# An antibody Fv against NrdH: side chains at the interface

The binder covers a surface of the target made mostly of loops, bordered by helices and a short stretch of strand. Lysine, arginine and glutamate side chains lie there beside nonpolar patches and exposed backbone. The target is the glutaredoxin-like protein NrdH from Microbacterium, and the binder is an antibody Fv. All the complexes described here are computer models, so every binding outcome is a prediction rather than a measurement.

Target sequence: MSLPSHLTAPPSGDITVWTKPSCVQCTAVKRRLTEAGVPFTERDLTAEEHESDLEYFRKLGYRSAPITAHGAVAVPGFVPAEIDRIIAAWRAEKDAEVGA

Starting design: VH: QVQLVESGGGVVQPGGSLRLSCAASGFTFSGSDMHWVRQVPGKGLEWVAIIENIYNFKYYADSVQGRFTISRDNSKKTLFLRMNSLRAEDTAVYYCAKSDVLEDYLPYWGQGTLVTVSS VL: DIQMTQSPSTLSASVGDRVTITCRASQGITNNLAWYQQKPGKAPKLLIYKASTLQSGVPSRFSGSGSGTEFTLTITSLQPEDFATYYCQQDFGSITFGQGTKVEIK

Co-folded model of the target and the binder:
Amino acid sequence: MSLPSHLTAPPSGDITVWTKPSCVQCTAVKRRLTEAGVPFTERDLTAEEHESDLEYFRKLGYRSAPITAHGAVAVPGFVPAEIDRIIAAWRAEKDAEVGA
Amino acid sequence: QVQLVESGGGVVQPGGSLRLSCAASGFTFSGSDMHWVRQVPGKGLEWVAIIENIYNFKYYADSVQGRFTISRDNSKKTLFLRMNSLRAEDTAVYYCAKSDVLEDYLPYWGQGTLVTVSS
Amino acid sequence: DIQMTQSPSTLSASVGDRVTITCRASQGITNNLAWYQQKPGKAPKLLIYKASTLQSGVPSRFSGSGSGTEFTLTITSLQPEDFATYYCQQDFGSITFGQGTKVEIK
Repeated sequence: MSLPSHLTAPPSGDITVWTKPSCVQCTAVKRRLTEAGVPFTERDLTAEEHESDLEYFRKLGYRSAPITAHGAVAVPGFVPAEIDRIIAAWRAEKDAEVGA
Repeated sequence: QVQLVESGGGVVQPGGSLRLSCAASGFTFSGSDMHWVRQVPGKGLEWVAIIENIYNFKYYADSVQGRFTISRDNSKKTLFLRMNSLRAEDTAVYYCAKSDVLEDYLPYWGQGTLVTVSS
Repeated sequence: DIQMTQSPSTLSASVGDRVTITCRASQGITNNLAWYQQKPGKAPKLLIYKASTLQSGVPSRFSGSGSGTEFTLTITSLQPEDFATYYCQQDFGSITFGQGTKVEIK
């Protein structure tokens, strides 16, 4: 399932991880991104300023944290293969930008 | 120690109403998502409703939408399920359950209370 | 709603056996799957969440695997207290449960 471009998530090319406090799988996602050298923005779904993010995810049928997004692609939970696909896509995008 | 104790089950005629209660202790009640799950005797589990801690969002299974209302009283640490327009297919053991915020797997369940809809 | 289909419906086994139960989702649910054990007259007990994470206090002979649409619960050495009905449950969307798998003594 893909995120529409107008969601509060960062633009295509950036990675966002929506989290909650005391979340083991959130920590696992962030660690995998950090160990891969991939930058990301963290947004706390329990914070009042992110109420619209939670409401939007509920409309899309996502019900749990973490949610990791890169461009229009979103992955709920810690699924290593899916996170690795996001890492690979980010790297491919960065490699294309180096030529510019 | 987490404890959830349901009450209010009983026998009711079709079209009738009933209110279930779930008394909670051993955790921060206002900081939890709370659920009702039911089970027809000898059959499988069916999720019924959730009231989320965050923003008090409420969601219902299609089978009960418009007839059941989930609510909570944080000061009394009590979860409620008001059931209206009851039907024979609503006959089940009703469980109160809790999850952590933004989690929908259920580590803690009550003992259940039986609702029988019969003439 | 996401349909969860368990197999087998009933499984006969002996103490010491390795038991495998499968759960299939009607669409991809990533790792948003839990397993429960239920004994007659009792509430369900959570065994595994997020497909493979063992709940505190659950014996290590229980394990879960899978992602996407196909998931497995394994008991590596069945004990007398493991004869029960097992349910899978997805929490990717609105909660739905599998129909259950009864594990009974051979």

Binder residues carry the prefix H: for the heavy chain or L: for the light chain, numbered sequentially along each chain. Target residues have no prefix. Each variant is built on the working design, the best one so far, and compared with it.

## CDR-H2 and its neighbouring loops

The first variant combines Y to D at position H:55, Y to F at H:59, N to H at L:31 and G to F at L:93. It is predicted to underperform the working design in binding the target.

In the starting design, H:Y55 hydrogen bonds to the backbone of A47 and packs against E51 and L54. H:Y59 rests on R58, L:N31 bonds to the F78 backbone and touches V79, and L:G93 only grazes G61 and R63. The variant has no reliable modelled pose. An aspartate near E51 may be repelled, but none of the four mutations can be singled out.

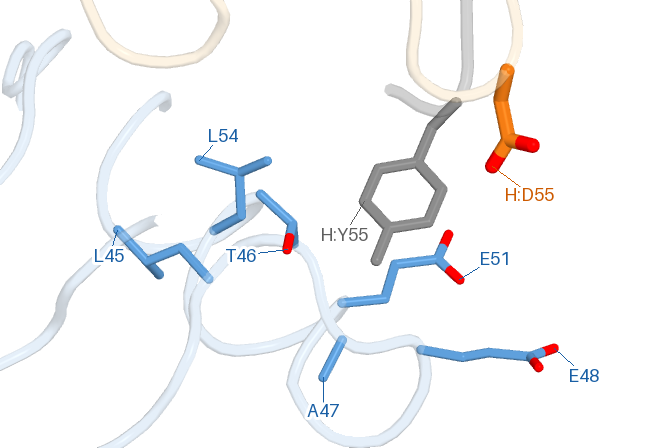
Y to D at position H:55, overlaid on the working design's pose near A47, E51 and L54, with the old side chain gray, the new one orange and target residues blue. Each close-up shows one of several predicted models, with close polar atoms joined by dashes; only those that persist from model to model count as bonds in the text.

The next variant has Y to E at position H:55, E to D at H:103, T to S at L:30 and F to V at L:92. It is predicted to be a worse binder than the working design.

Before the change, H:E103 forms a salt bridge with K20, L:T30 contacts P76, and L:F92 packs on Y62 and P76. Afterwards, the placement of the binder is uncertain. An acid again replaces the tyrosine near E51, while the other three side chains shrink, so both repulsion and lost contact are possible causes.

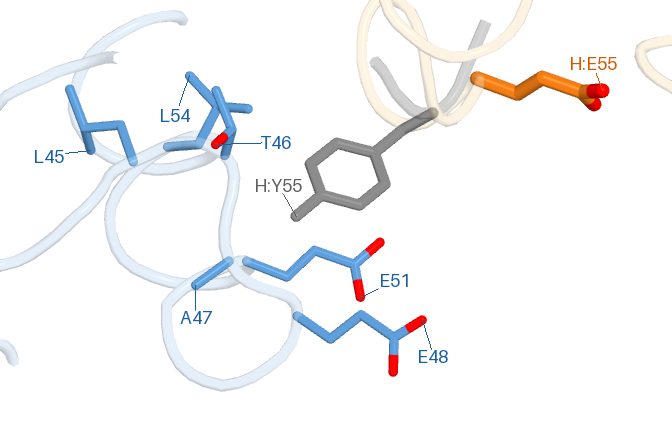
Y to E at position H:55, with A47, E48, E51 and L54 nearby.

## The heavy chain beside L45 and T46

Benchmarked against the working design, the variant with I to K at position H:54 ranks lower for predicted binding. The isoleucine packs against T46, whereas the lysine yields no dependable pose. A compact, branched hydrocarbon probably suits this spot better than a flexible chain with a charged tip.

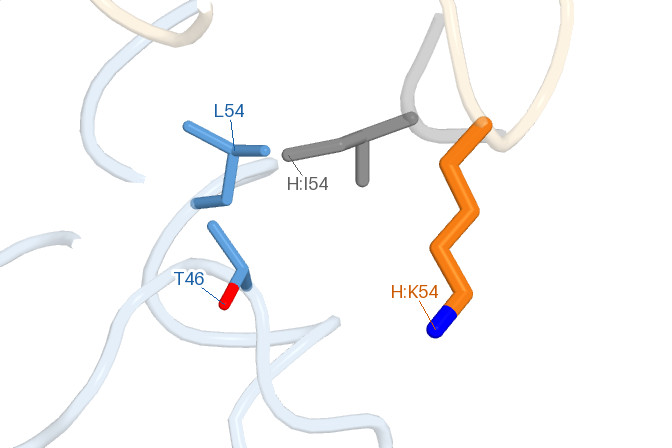
I to K at position H:54, laid onto the working design's pose beside T46 and L54.

Changing L to N at position H:102 is expected to lower affinity sharply. This CDR-H3 leucine packs against K20, L45 and L54, and with asparagine the model finds no convincing arrangement. The two side chains are similar in size, so polarity is the likely problem: an amide gives up water on entering a nonpolar patch and may find no hydrogen bonds in return.

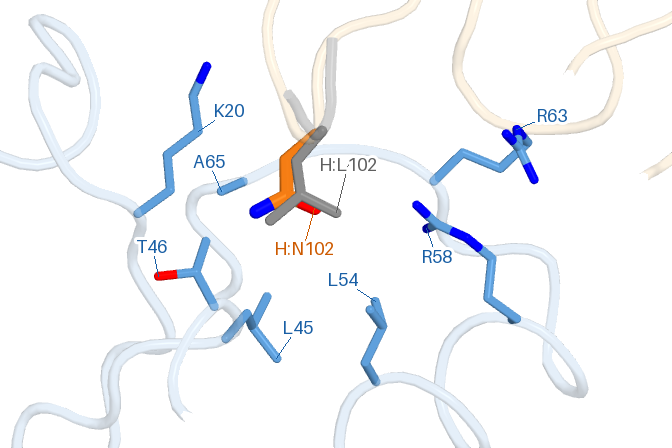
L to N at position H:102, laid onto the working design's pose among K20, L45 and L54.

## The light chain around P76

The predicted effect of F to L at position L:92 is that binding stays about the same. Leucine packs on Y62 and P76 just as phenylalanine does, and the backbone hydrogen bond with R63 persists. The site apparently has no need for an aromatic ring. The working design keeps its phenylalanine.

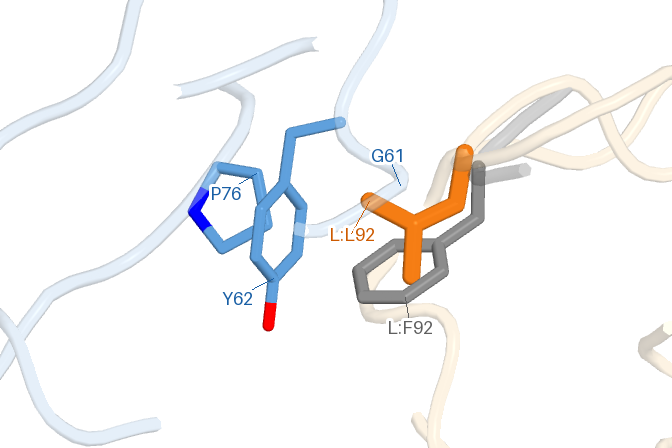
F to L at position L:92, next to G61, Y62 and P76.

The binder carrying T to S at position L:30 outperforms the working design in predicted binding. Both residues touch P76 and hydrogen bond to its backbone, so these contacts do not explain the gain. Serine keeps the hydroxyl and drops a methyl group, which might ease the fit. L:S30 joins the working design.

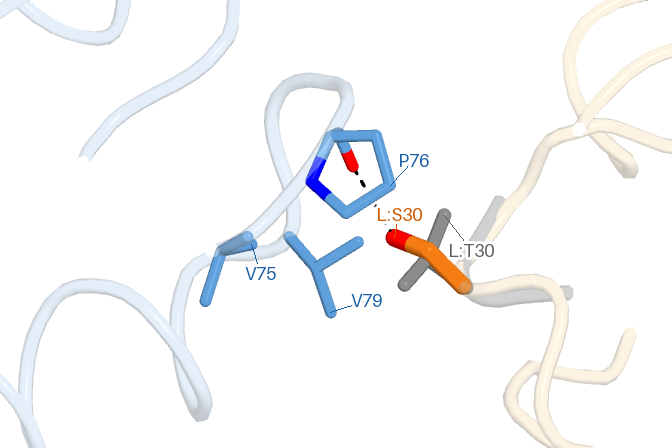
T to S at position L:30, beside V75, P76 and V79.

With N to D at position L:31, the variant is modelled as a worse binder than the working design. The asparagine bonds to the F78 backbone and packs against V79, while the aspartate variant has no well-defined pose. The mutation keeps the shape but adds a charge and removes a hydrogen-bond donor, which may be costly in this setting.

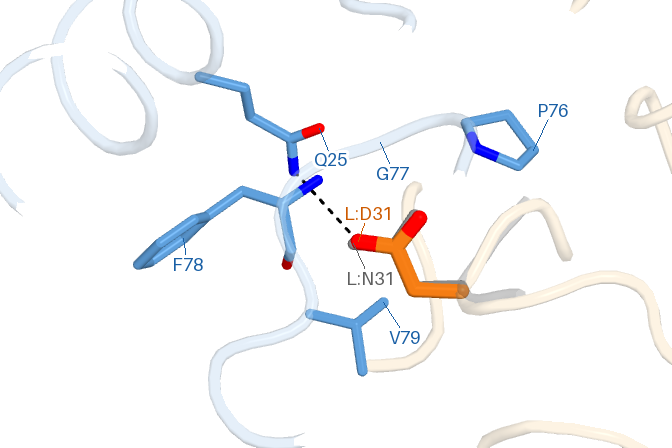
N to D at position L:31, with Q25, G77, F78 and V79.

## The helix bearing E51 and R58

Set against the working design, the variant with Y to F at position H:59 ranks lower for predicted binding. The tyrosine packs on R58, and with phenylalanine the complex cannot be placed reliably. Only a hydroxyl is removed, and it makes no identified hydrogen bond to the target, so the contacts leave this result unexplained.

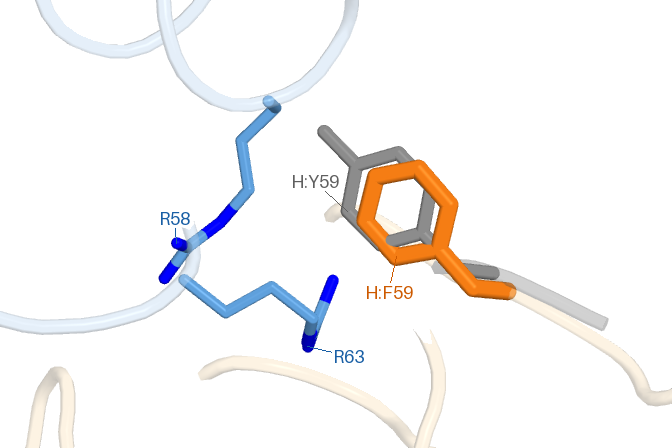
Y to F at position H:59, near R58 and R63.

Together, Y to R at position H:55, N to D at L:31, F to L at L:92 and S to L at L:94 are expected to raise affinity.

In the working design, H:Y55 bonds to the backbone of A47 and E48 and packs on E48, E51 and L54. H:R55 trades this spread of contacts for packing and a salt bridge with E51, a natural charge match. L:D31 keeps the F78 backbone bond, packs along G77, F78 and V79, and adds a hydrogen bond to Q25. L:L92 preserves the phenylalanine's contacts, and L:L94 packs on R63, which the serine only brushes.

Elsewhere, L:S67 meets V79 and the L:D91 backbone bonds to S64, while H:F57 stops packing on L54 and E55, and H:Y59 leaves R58. No single mutation can take the credit. L:D31 is predicted to be unfavorable alone, so it is either helped by its new context or outweighed by the other changes. All four mutations are carried forward.

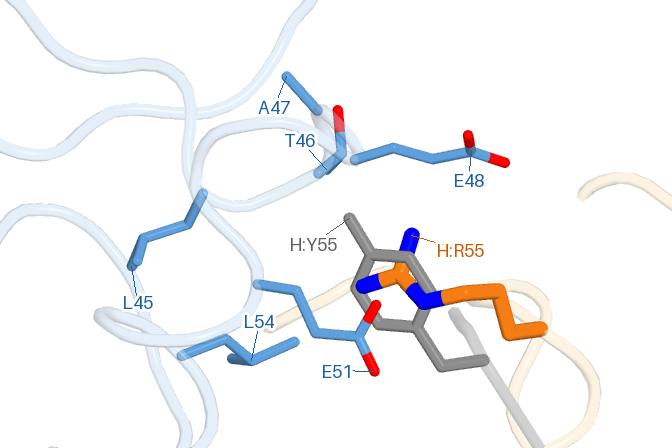
Y to R at position H:55, with A47, E48, E51 and L54.

## R63 and its surroundings

The predicted effect of G to K at position L:93 is much weaker binding. The glycine makes only glancing contact with G61 and R63, whereas lysine packs on G61 and Y62. However, the neighbouring backbones of L:D91 and L:L92 lose their hydrogen bonds to S64 and R63, and L:D31 loses its bond to Q25. Added bulk, or a positive charge near R63, may disturb how CDR-L3 sits.

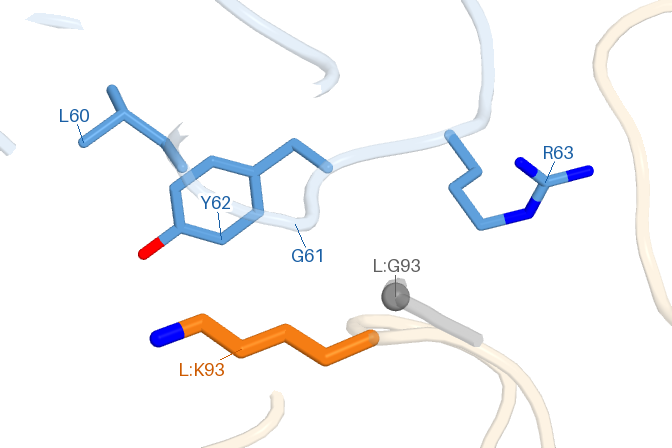
G to K at position L:93, beside G61, Y62 and R63.

The binder carrying D to W at position H:104 is predicted to fall far short of the working design. The aspartate forms a salt bridge with R63, and the tryptophan variant has no trustworthy pose. Tryptophan can stack on arginine in principle, but here the lost charge pairing and the extra bulk probably outweigh that.

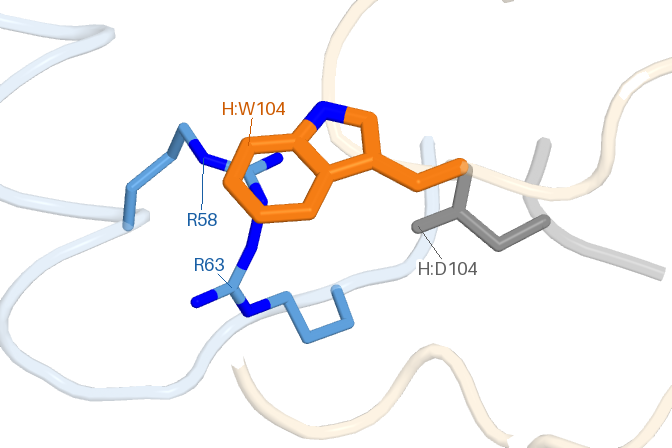
D to W at position H:104, near R58 and R63.

With F to S at position H:57, the variant is computed to be a better binder than the working design. By now the phenylalanine only skims E51 and R58, and serine makes no lasting target contact. Across the interface, L:N32 gains a hydrogen bond to the P76 backbone, while L:D31 loses its bond to Q25. Removing an underused ring may let the Fv settle differently, though the local contacts offer no clear cause. H:S57 is carried forward.

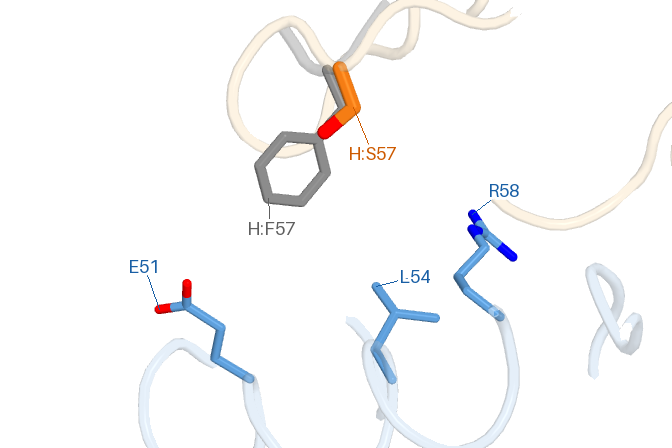
F to S at position H:57, facing E51, L54 and R58.

## The charged contacts and CDR-L3

A further variant combines E to R at position H:52, E to I at H:103, D to S at L:91 and L to E at L:92. Its predicted binding ranks far below that of the working design.

H:E52 normally forms salt bridges with R58 and R63, and H:E103 with K20. L:D91 bonds to S64 through its backbone, and L:L92 packs on Y62 and P76. The variant gives no credible pose. It puts an arginine opposite two arginines, removes the partner of K20 and brings a charge to a nonpolar contact. Any of these could contribute.

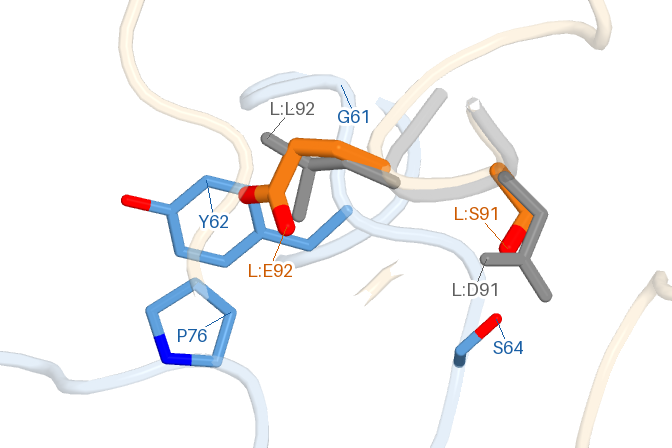
L to E at position L:92 and D to S at L:91, laid onto the working design's pose near Y62, S64 and P76.

Combining E to Q at position H:52, D to E at H:104, K to R at L:50 and L to R at L:92 is expected to lower affinity greatly.

Glutamine lacks the charge that pairs H:E52 with R58 and R63. Glutamate lengthens the acid that meets R63, and arginine enlarges the side chain that packs on Q25. The leucine on Y62 and P76 again gives way to a charged residue. With no firm pose, these effects cannot be separated.

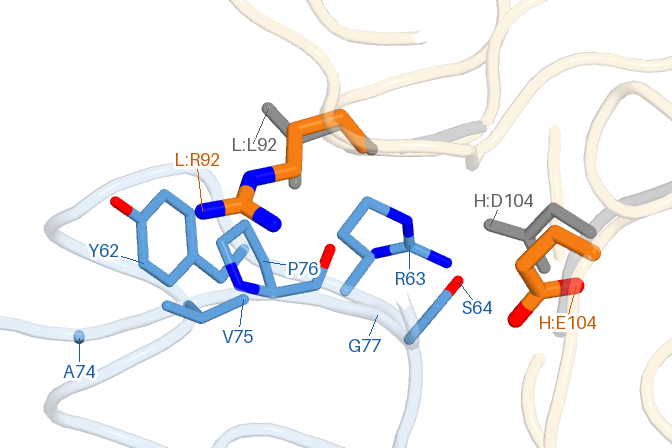
L to R at position L:92 and D to E at H:104, laid onto the working design's pose near Y62, R63 and P76.

When G to K at position L:93 is made in the design that now carries H:S57, binding is predicted to get much weaker. This time the lysine, like the glycine, hardly reaches G61 and R63. H:R55 gains a salt bridge with E55, and H:L102 and L:N32 gain contacts with S64. Meanwhile H:I54 leaves T46, and the backbone bonds from H:V101 to K20 and from H:L102 to A65 disappear. The details differ between the two backgrounds, but both suggest that lysine here unsettles contacts beyond its own site.

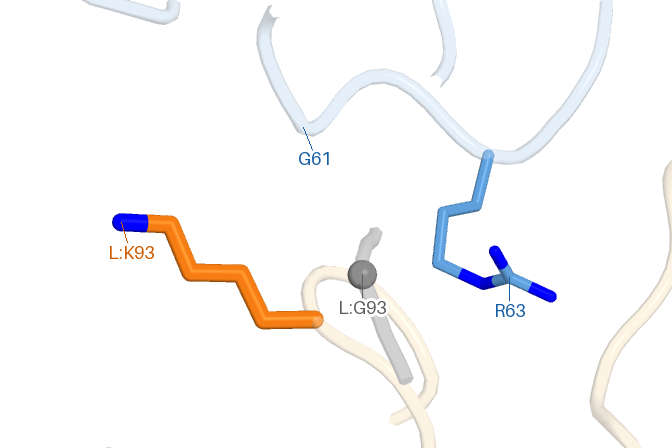
G to K at position L:93, with G61 and R63.

## The whole interface

The best design carries H:R55, H:S57, L:S30, L:D31, L:L92 and L:L94. It is predicted to bind far better than the starting design, and its modelled interface is moderately confident.

Final design: VH: QVQLVESGGGVVQPGGSLRLSCAASGFTFSGSDMHWVRQVPGKGLEWVAIIENIRNSKYYADSVQGRFTISRDNSKKTLFLRMNSLRAEDTAVYYCAKSDVLEDYLPYWGQGTLVTVSS VL: DIQMTQSPSTLSASVGDRVTITCRASQGISDNLAWYQQKPGKAPKLLIYKASTLQSGVPSRFSGSGSGTEFTLTITSLQPEDFATYYCQQDLGLITFGQGTKVEIK

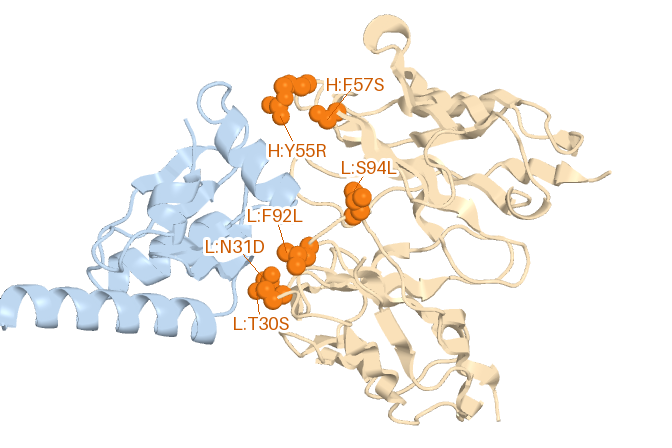
The whole final complex, with the target pale blue, the binder pale orange and the side chains that differ from the start as orange spheres.

The predictions favor acids facing the target's basic residues: H:E52 for R58 and R63, H:D104 for R63, and H:E103 for K20. Of these positions, only H:104 is tested alone. Opposite E51, the favored design has arginine at H:55, although that mutation arrives in a group.

They also favor nonpolar packing by H:L102 on K20 and L45, by H:I54 on T46 and L54, and by leucine or phenylalanine at L:92 on Y62 and P76. Leucine at L:94 adds contact with R63. Small polar residues at L:30 to L:32 line the stretch from P76 to F78, with serine preferred at L:30 and aspartate at L:31 succeeding only alongside other changes. In the final background, serine is preferred to phenylalanine at H:57.

The models argue for keeping glycine at L:93 and tyrosine at H:59. They disfavor lysine at H:54 or L:93, asparagine at H:102 and tryptophan at H:104. On the weaker evidence of combined mutations, they also discourage an acid at H:55, a charge at L:92 and loss of the negative charge at H:52.